Scientist: What are we working with?

Colleague: The target is the rhodanese domain-containing protein from Sulfurovum sp. bin170, possibly one domain of it. The binder is an 85-residue minibinder.

Target sequence: MNKLLFGLLFISSTLFAEITHIEATPKFIKETKLKIIDIRTETEWVTHGIIKNAFLLTFFDRFGNYDIDVFTKKLDNIIDKGEKFAIICHVGSRTKMLSNLLGKKMNYNVVDLKGGMVQLIKKGYKPTFPSLSISQK
Starting binder: DIELLMQKEAVYAALEKYIGSDETINKYKDKFSPEDLKEYLRLRSEFKRYAKLYESGKYTDEQFLKELKRIREKLKAIFDRADAQ

Scientist: Where does the binder sit?

Colleague: On a target loop running from Phe59 to Tyr66, plus nearby helical residues, including Met97 and Leu101. Binder helix 1 contributes Met6, which lies against Phe59, Phe60, Tyr66, Met97 and Leu101. Helix 4 contributes Arg72, near target Phe63 and Asn65, and Asp83, which forms a salt bridge with target Arg62. All of this is computed, not measured: the structures are models, and each sequence change is judged by how a structure prediction model rates the interface.

Scientist: The first candidate combines A10G, V11I and A13W on helix 1. What do the old residues do, and does it outperform the start?

Colleague: Ala10 touches target Phe60, while Val11 and Ala13 have no steady contact. The prediction is that it outperforms the start by a wide margin, so it becomes the running best. Trp13 now covers target Phe60, Asp61, Arg62 and Arg94, while Gly10 and Ile11 only graze the loop. Trp13's broad aromatic surface is the likeliest source of the gain, though the three substitutions aren't separated.

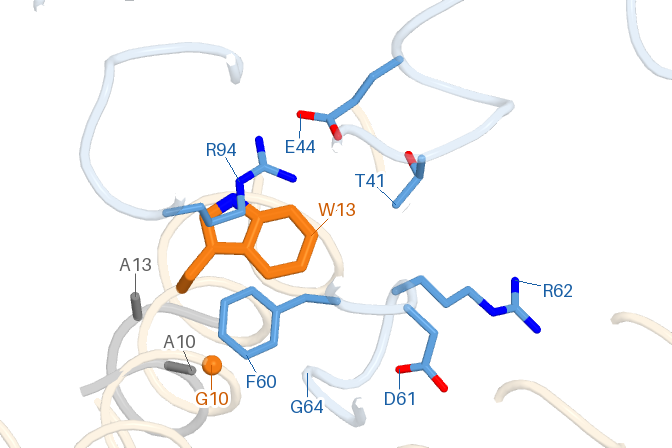
A13W and A10G, with old side chains in gray, new ones in orange and target residues, including Phe60, Arg62 and Arg94, in blue. Each close-up shows one of several predicted models, with close polar atoms joined by dashes; some don't hold up in repeat predictions, and the text doesn't count them.

Scientist: How would I2W, Q7W, W13E and A14E together change engagement with the target?

Colleague: Ile2 rests on target Leu101 and Lys105, Gln7 on Tyr66, Trp13 on the patch just described, and Ala14 on Phe63. Engagement is predicted to weaken severely, so the running best stays. The model can't place this variant reliably, so its contacts can't be read. Losing Trp13's aromatic surface may contribute, but four changes arrive at once.

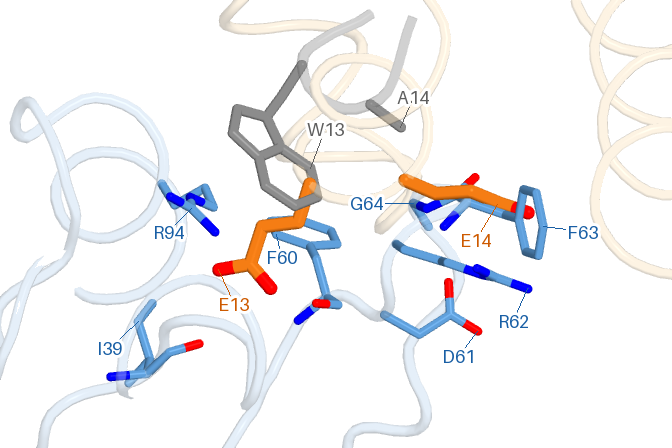
W13E and A14E, laid onto the earlier design's pose, near target Phe60, Arg62, Phe63 and Arg94.

Scientist: Next is D83W on helix 4, where Asp83 pairs with target Arg62. Is binding increased, decreased or unchanged?

Colleague: Decreased, by prediction, and plainly so; the substitution is dropped. Trp83 lies against target Arg62 and Phe63, but the salt bridge is gone, as is binder Tyr28's hydrogen bond to Arg62. The added surface apparently doesn't repay the lost charge pairing.

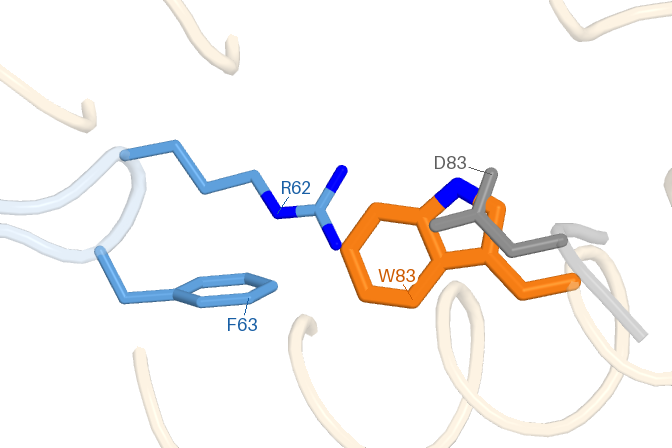
D83W beside target Arg62 and Phe63.

Scientist: I11T, Y18D and E23D come together. Stronger or weaker?

Colleague: Before the change, Ile11 grazes target Phe63 and Gly64, and Glu23 grazes Thr47 and His48. Tyr18 does more, hydrogen-bonding to Thr41 and Thr43 and lying against both, plus Glu44 and Arg62. The predicted answer is much weaker, so the running best is unchanged. Asp18 gains a salt bridge with target Arg62, yet Tyr18's broad contact disappears, and binder Ile19 loses Arg62 and Phe63. One new charge pair probably can't cover those losses, though the trio isn't untangled.

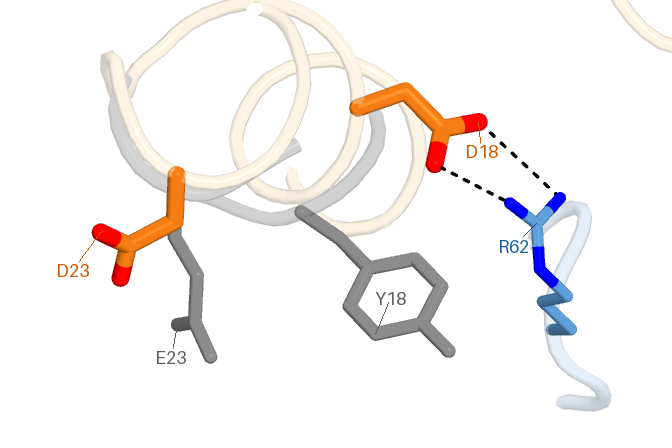
Y18D and E23D, with the old binder laid onto the new pose, near target Arg62.

Scientist: What about Y18L alone? Would you expect it to destabilise the complex?

Colleague: No, the complex's predicted stability stays about the same, and the running best keeps Tyr18. Leu18 gives up the threonine contacts and settles against target Phe63, while Ile19 loses Arg62 and Phe63. A nonpolar side chain beside Phe63 seems to offset what the tyrosine supplied.

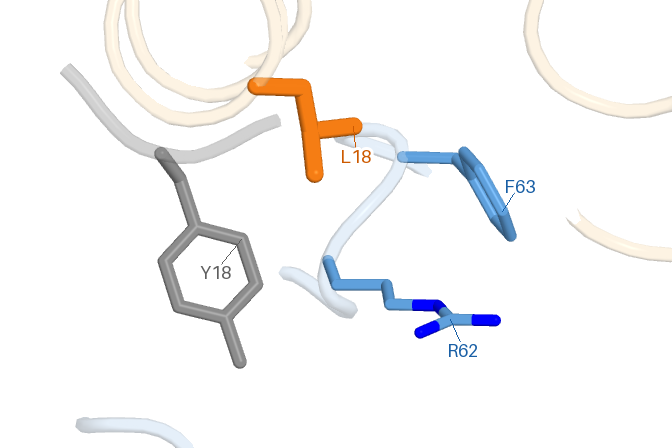
Y18L, with the old binder laid onto the new pose, near target Arg62 and Phe63.

Scientist: Y18L returns with I2M, L5K and R49K. Does this candidate outperform the running best?

Colleague: Ile2 rests on target Leu101 and Lys105, Leu5 grazes Met97, and Arg49 touches nothing. The set is predicted to outperform it, so all four substitutions are carried forward. Met2 reaches Asn100 as well as Leu101 and Lys105, Lys5 still only grazes Met97, and Leu18 again meets Phe63. Since Y18L alone is neutral, the gain probably needs the other changes, but the contacts don't show which.

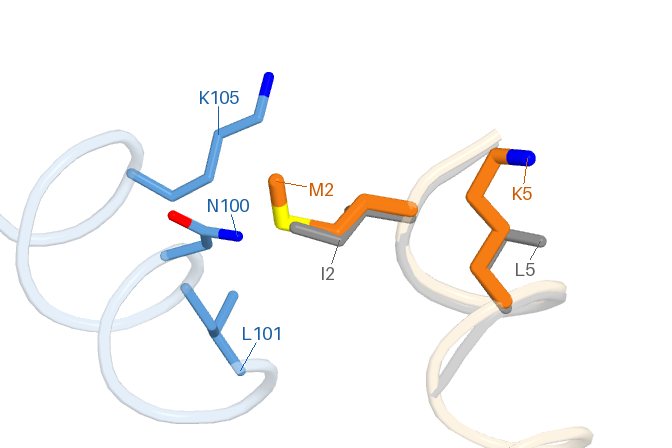
I2M and L5K near target Asn100, Leu101 and Lys105.

Scientist: How would P34K on helix 3 alter engagement? Does Pro34 touch the target?

Colleague: It doesn't, and engagement is predicted to stay essentially unchanged, so the running best stands. Lys34 makes no contact either, which fits a position away from the interface.

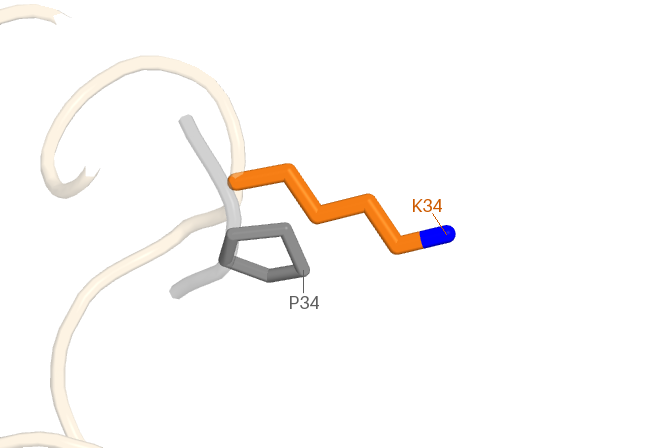
P34K, with no target residue close enough to be drawn.

Scientist: Now K8I, W13A and D83E. Lys8 has no target contact, Trp13 lies on Phe60 and Arg94, and Asp83 pairs with Arg62. Increased, decreased or unchanged?

Colleague: Decreased, the model predicts, by a clear margin, and the set is not kept. Glu83 preserves the salt bridge and Glu9 picks up a hydrogen bond to target Ser93, but Ala13 reaches nothing. The lost aromatic contact is a reasonable suspect, with the caveat that three residues change.

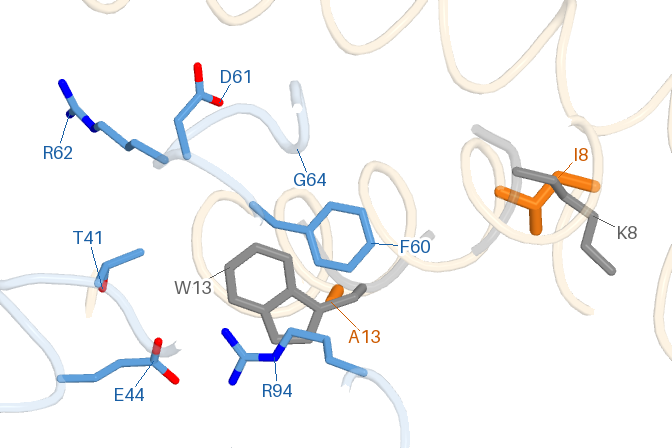
W13A and K8I near target Phe60, Asp61, Arg62 and Arg94.

Scientist: M6R, A14T and R72E form the next candidate. Stronger or weaker?

Colleague: Met6 sits among target Phe59, Phe60, Tyr66, Met97 and Leu101, and Ala14 meets Phe63. Arg72 lies on Phe63 and hydrogen-bonds to its backbone and to Asn65. The prediction is far weaker, so nothing carries forward. There is no dependable placement to inspect. A charged Arg6 is a poor match for that largely nonpolar pocket, but the blame can't be assigned to one change.

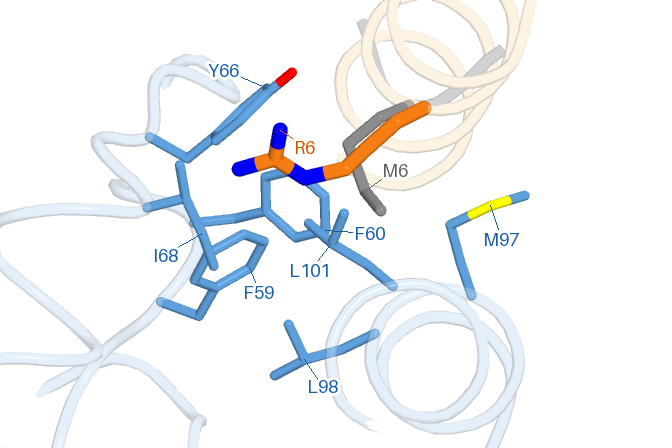
M6R, laid onto the earlier design's pose, near target Phe59, Phe60, Tyr66, Met97 and Leu101.

Scientist: D83E now comes by itself. Does it destabilise the complex?

Colleague: Probably not; predicted stability is about the same, and Asp83 stays in the running best. Glu83 keeps the salt bridge with target Arg62, although binder Phe79 loses its contact there. Either acid seems to serve, so D83E is an unlikely cause of the earlier decline alongside W13A.

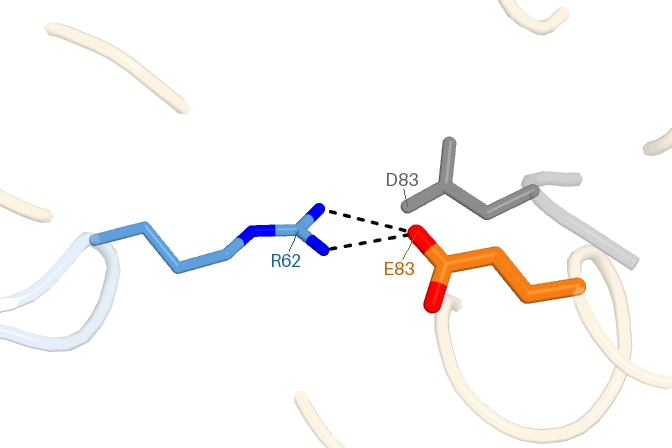
D83E beside target Arg62.

Scientist: M2L, W13R and E23D are next. Met2 touches target Asn100, Leu101 and Lys105, Trp13 touches Phe60 and Arg94, and Glu23 touches nothing. Better or worse than the running best?

Colleague: It is predicted to underperform by a wide margin, and the running best remains. Leu2 keeps Leu101 and Lys105 but loses Asn100. Arg13 hydrogen-bonds to target Ser93 and gives up Phe60 and Arg94. Placing positive charge near the target's own arginines is a plausible problem, though not an isolated one.

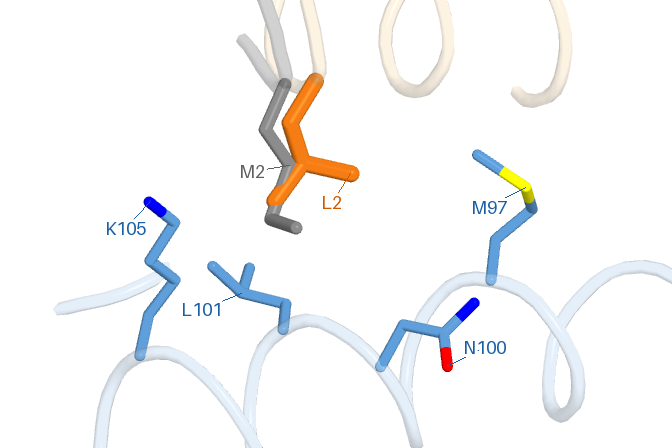
M2L near target Met97, Asn100, Leu101 and Lys105.

Scientist: How do G10I, K17R, E23R and R72W change engagement? Gly10 grazes target Phe60 and Gly64, Lys17 and Glu23 are idle, and Arg72 has the contacts you gave.

Colleague: They are predicted to weaken it greatly, so the set is rejected. Ile10 gains Phe60, Gly64 and Met97, and Arg17 forms a salt bridge with target Glu44. Trp72 keeps Phe63 but loses Asn65, Met2 loses Leu101 and Lys105, and Met6 loses Tyr66. Bulk at position 10 may disturb its neighbours, but that is only one possibility among four changes.

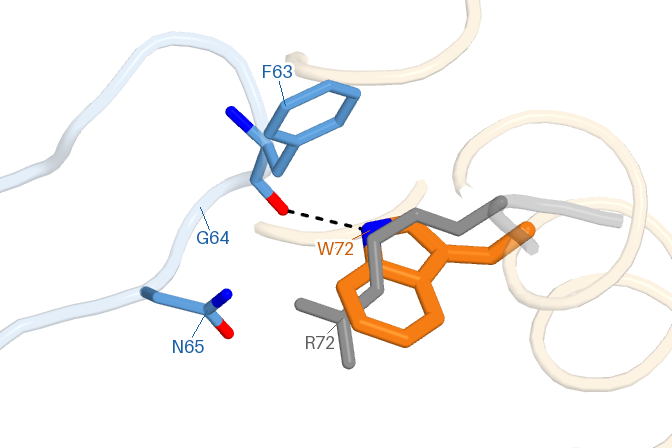
R72W near target Phe63, Gly64 and Asn65.

Scientist: E3R, G10A, R72Y and K76Y: increased, decreased or unchanged? Glu3 grazes target Tyr66, and Lys76 lies against Phe63.

Colleague: Sharply decreased, according to the prediction, so the running best holds. The variant has no trustworthy pose. Tyr72 lacks arginine's positive charge, which may matter, but the four effects can't be separated.

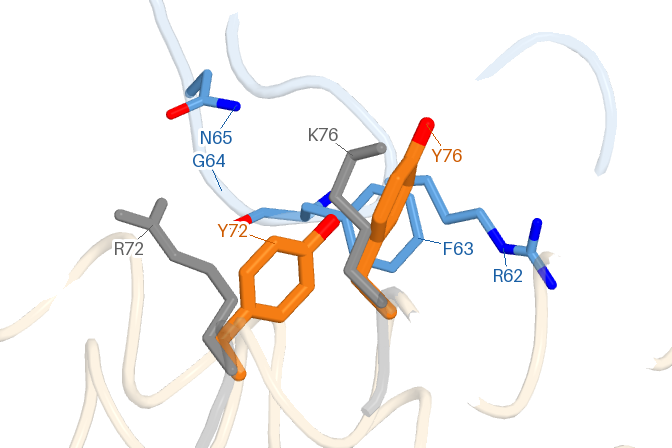
R72Y and K76Y, laid onto the earlier design's pose, near target Arg62, Phe63, Gly64 and Asn65.

Scientist: And E3I, M6I and R72E, stronger or weaker?

Colleague: Much weaker, by prediction, and none is adopted. Again the model offers no reliable contacts. R72E reverses the charge at a position that hydrogen-bonds to the target, a likely contributor, while the share due to M6I or E3I stays unknown.

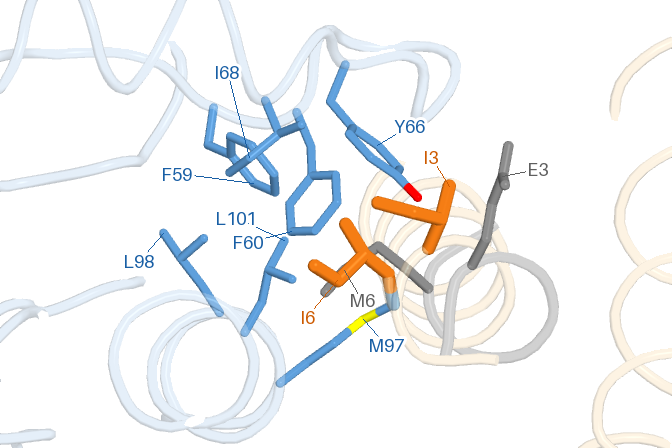
M6I and E3I near target Phe59, Phe60, Tyr66, Met97 and Leu101.

Scientist: Would K76R alone destabilise the complex?

Colleague: No, its predicted stability is about the same, and the running best keeps Lys76. Arg76 still lies against target Phe63, and Trp13 also reaches Thr41. Both side chains are long and positively charged, which probably explains the tie.

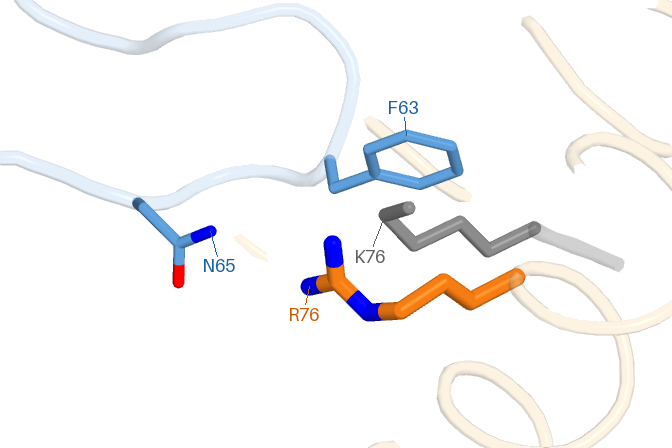
K76R near target Phe63 and Asn65.

Scientist: E9V replaces a glutamate that rests on target Met97. Does it outperform the running best?

Colleague: Yes, it is predicted to outperform it, and Val9 is carried forward. Val9 still meets Met97, Lys5 now does too, and Trp13 reaches Thr41. A nonpolar side chain probably suits Met97 better than a charged one, and here the substitution stands alone.

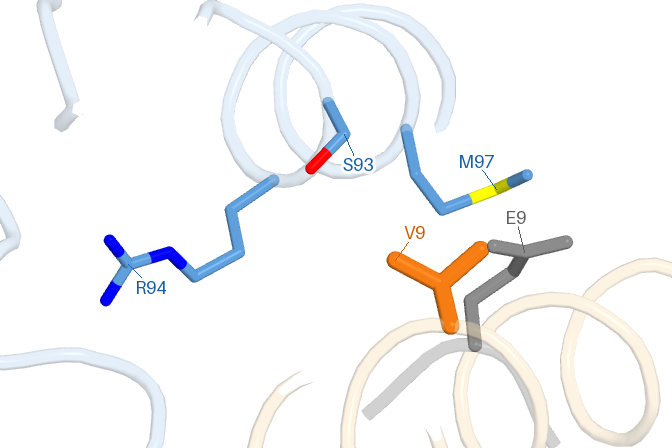
E9V near target Ser93, Arg94 and Met97.

Scientist: So which design finishes best?

Colleague: The one carrying E9V, predicted to be far better than the start.

Final binder: DMELKMQKVGIYWALEKLIGSDETINKYKDKFSPEDLKEYLRLRSEFKKYAKLYESGKYTDEQFLKELKRIREKLKAIFDRADAQ

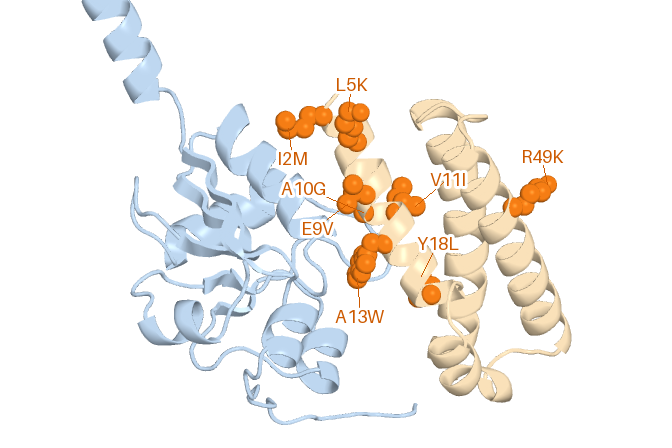
The whole final complex, target in pale blue and binder in pale orange, with side chains that differ from the start as orange spheres.

Scientist: What does this target want from a binder?

Colleague: The predictions favor a nonpolar face on helix 1. Trp13 belongs over target Phe60 and Arg94: glutamate, alanine and arginine there all appear in losing sets, though never alone. Val9 suits Met97, the clearest single gain. Met6 fills the pocket around Phe60 and Leu101, and both its replacements fail, each alongside R72E. Position 18 accepts tyrosine or leucine, while aspartate appears only in a losing set.

Scientist: And helix 4?

Colleague: Position 83 needs an acid for target Arg62; aspartate and glutamate tie, and tryptophan alone is worse. Arg72 looks worth keeping beside Phe63 and Asn65, since every set replacing it fails badly, but no variant tests it alone. Position 76 takes lysine or arginine. Avoid trading these charge pairs for bulk, or putting charge against the nonpolar patches. Whether the final design really binds remains unknown.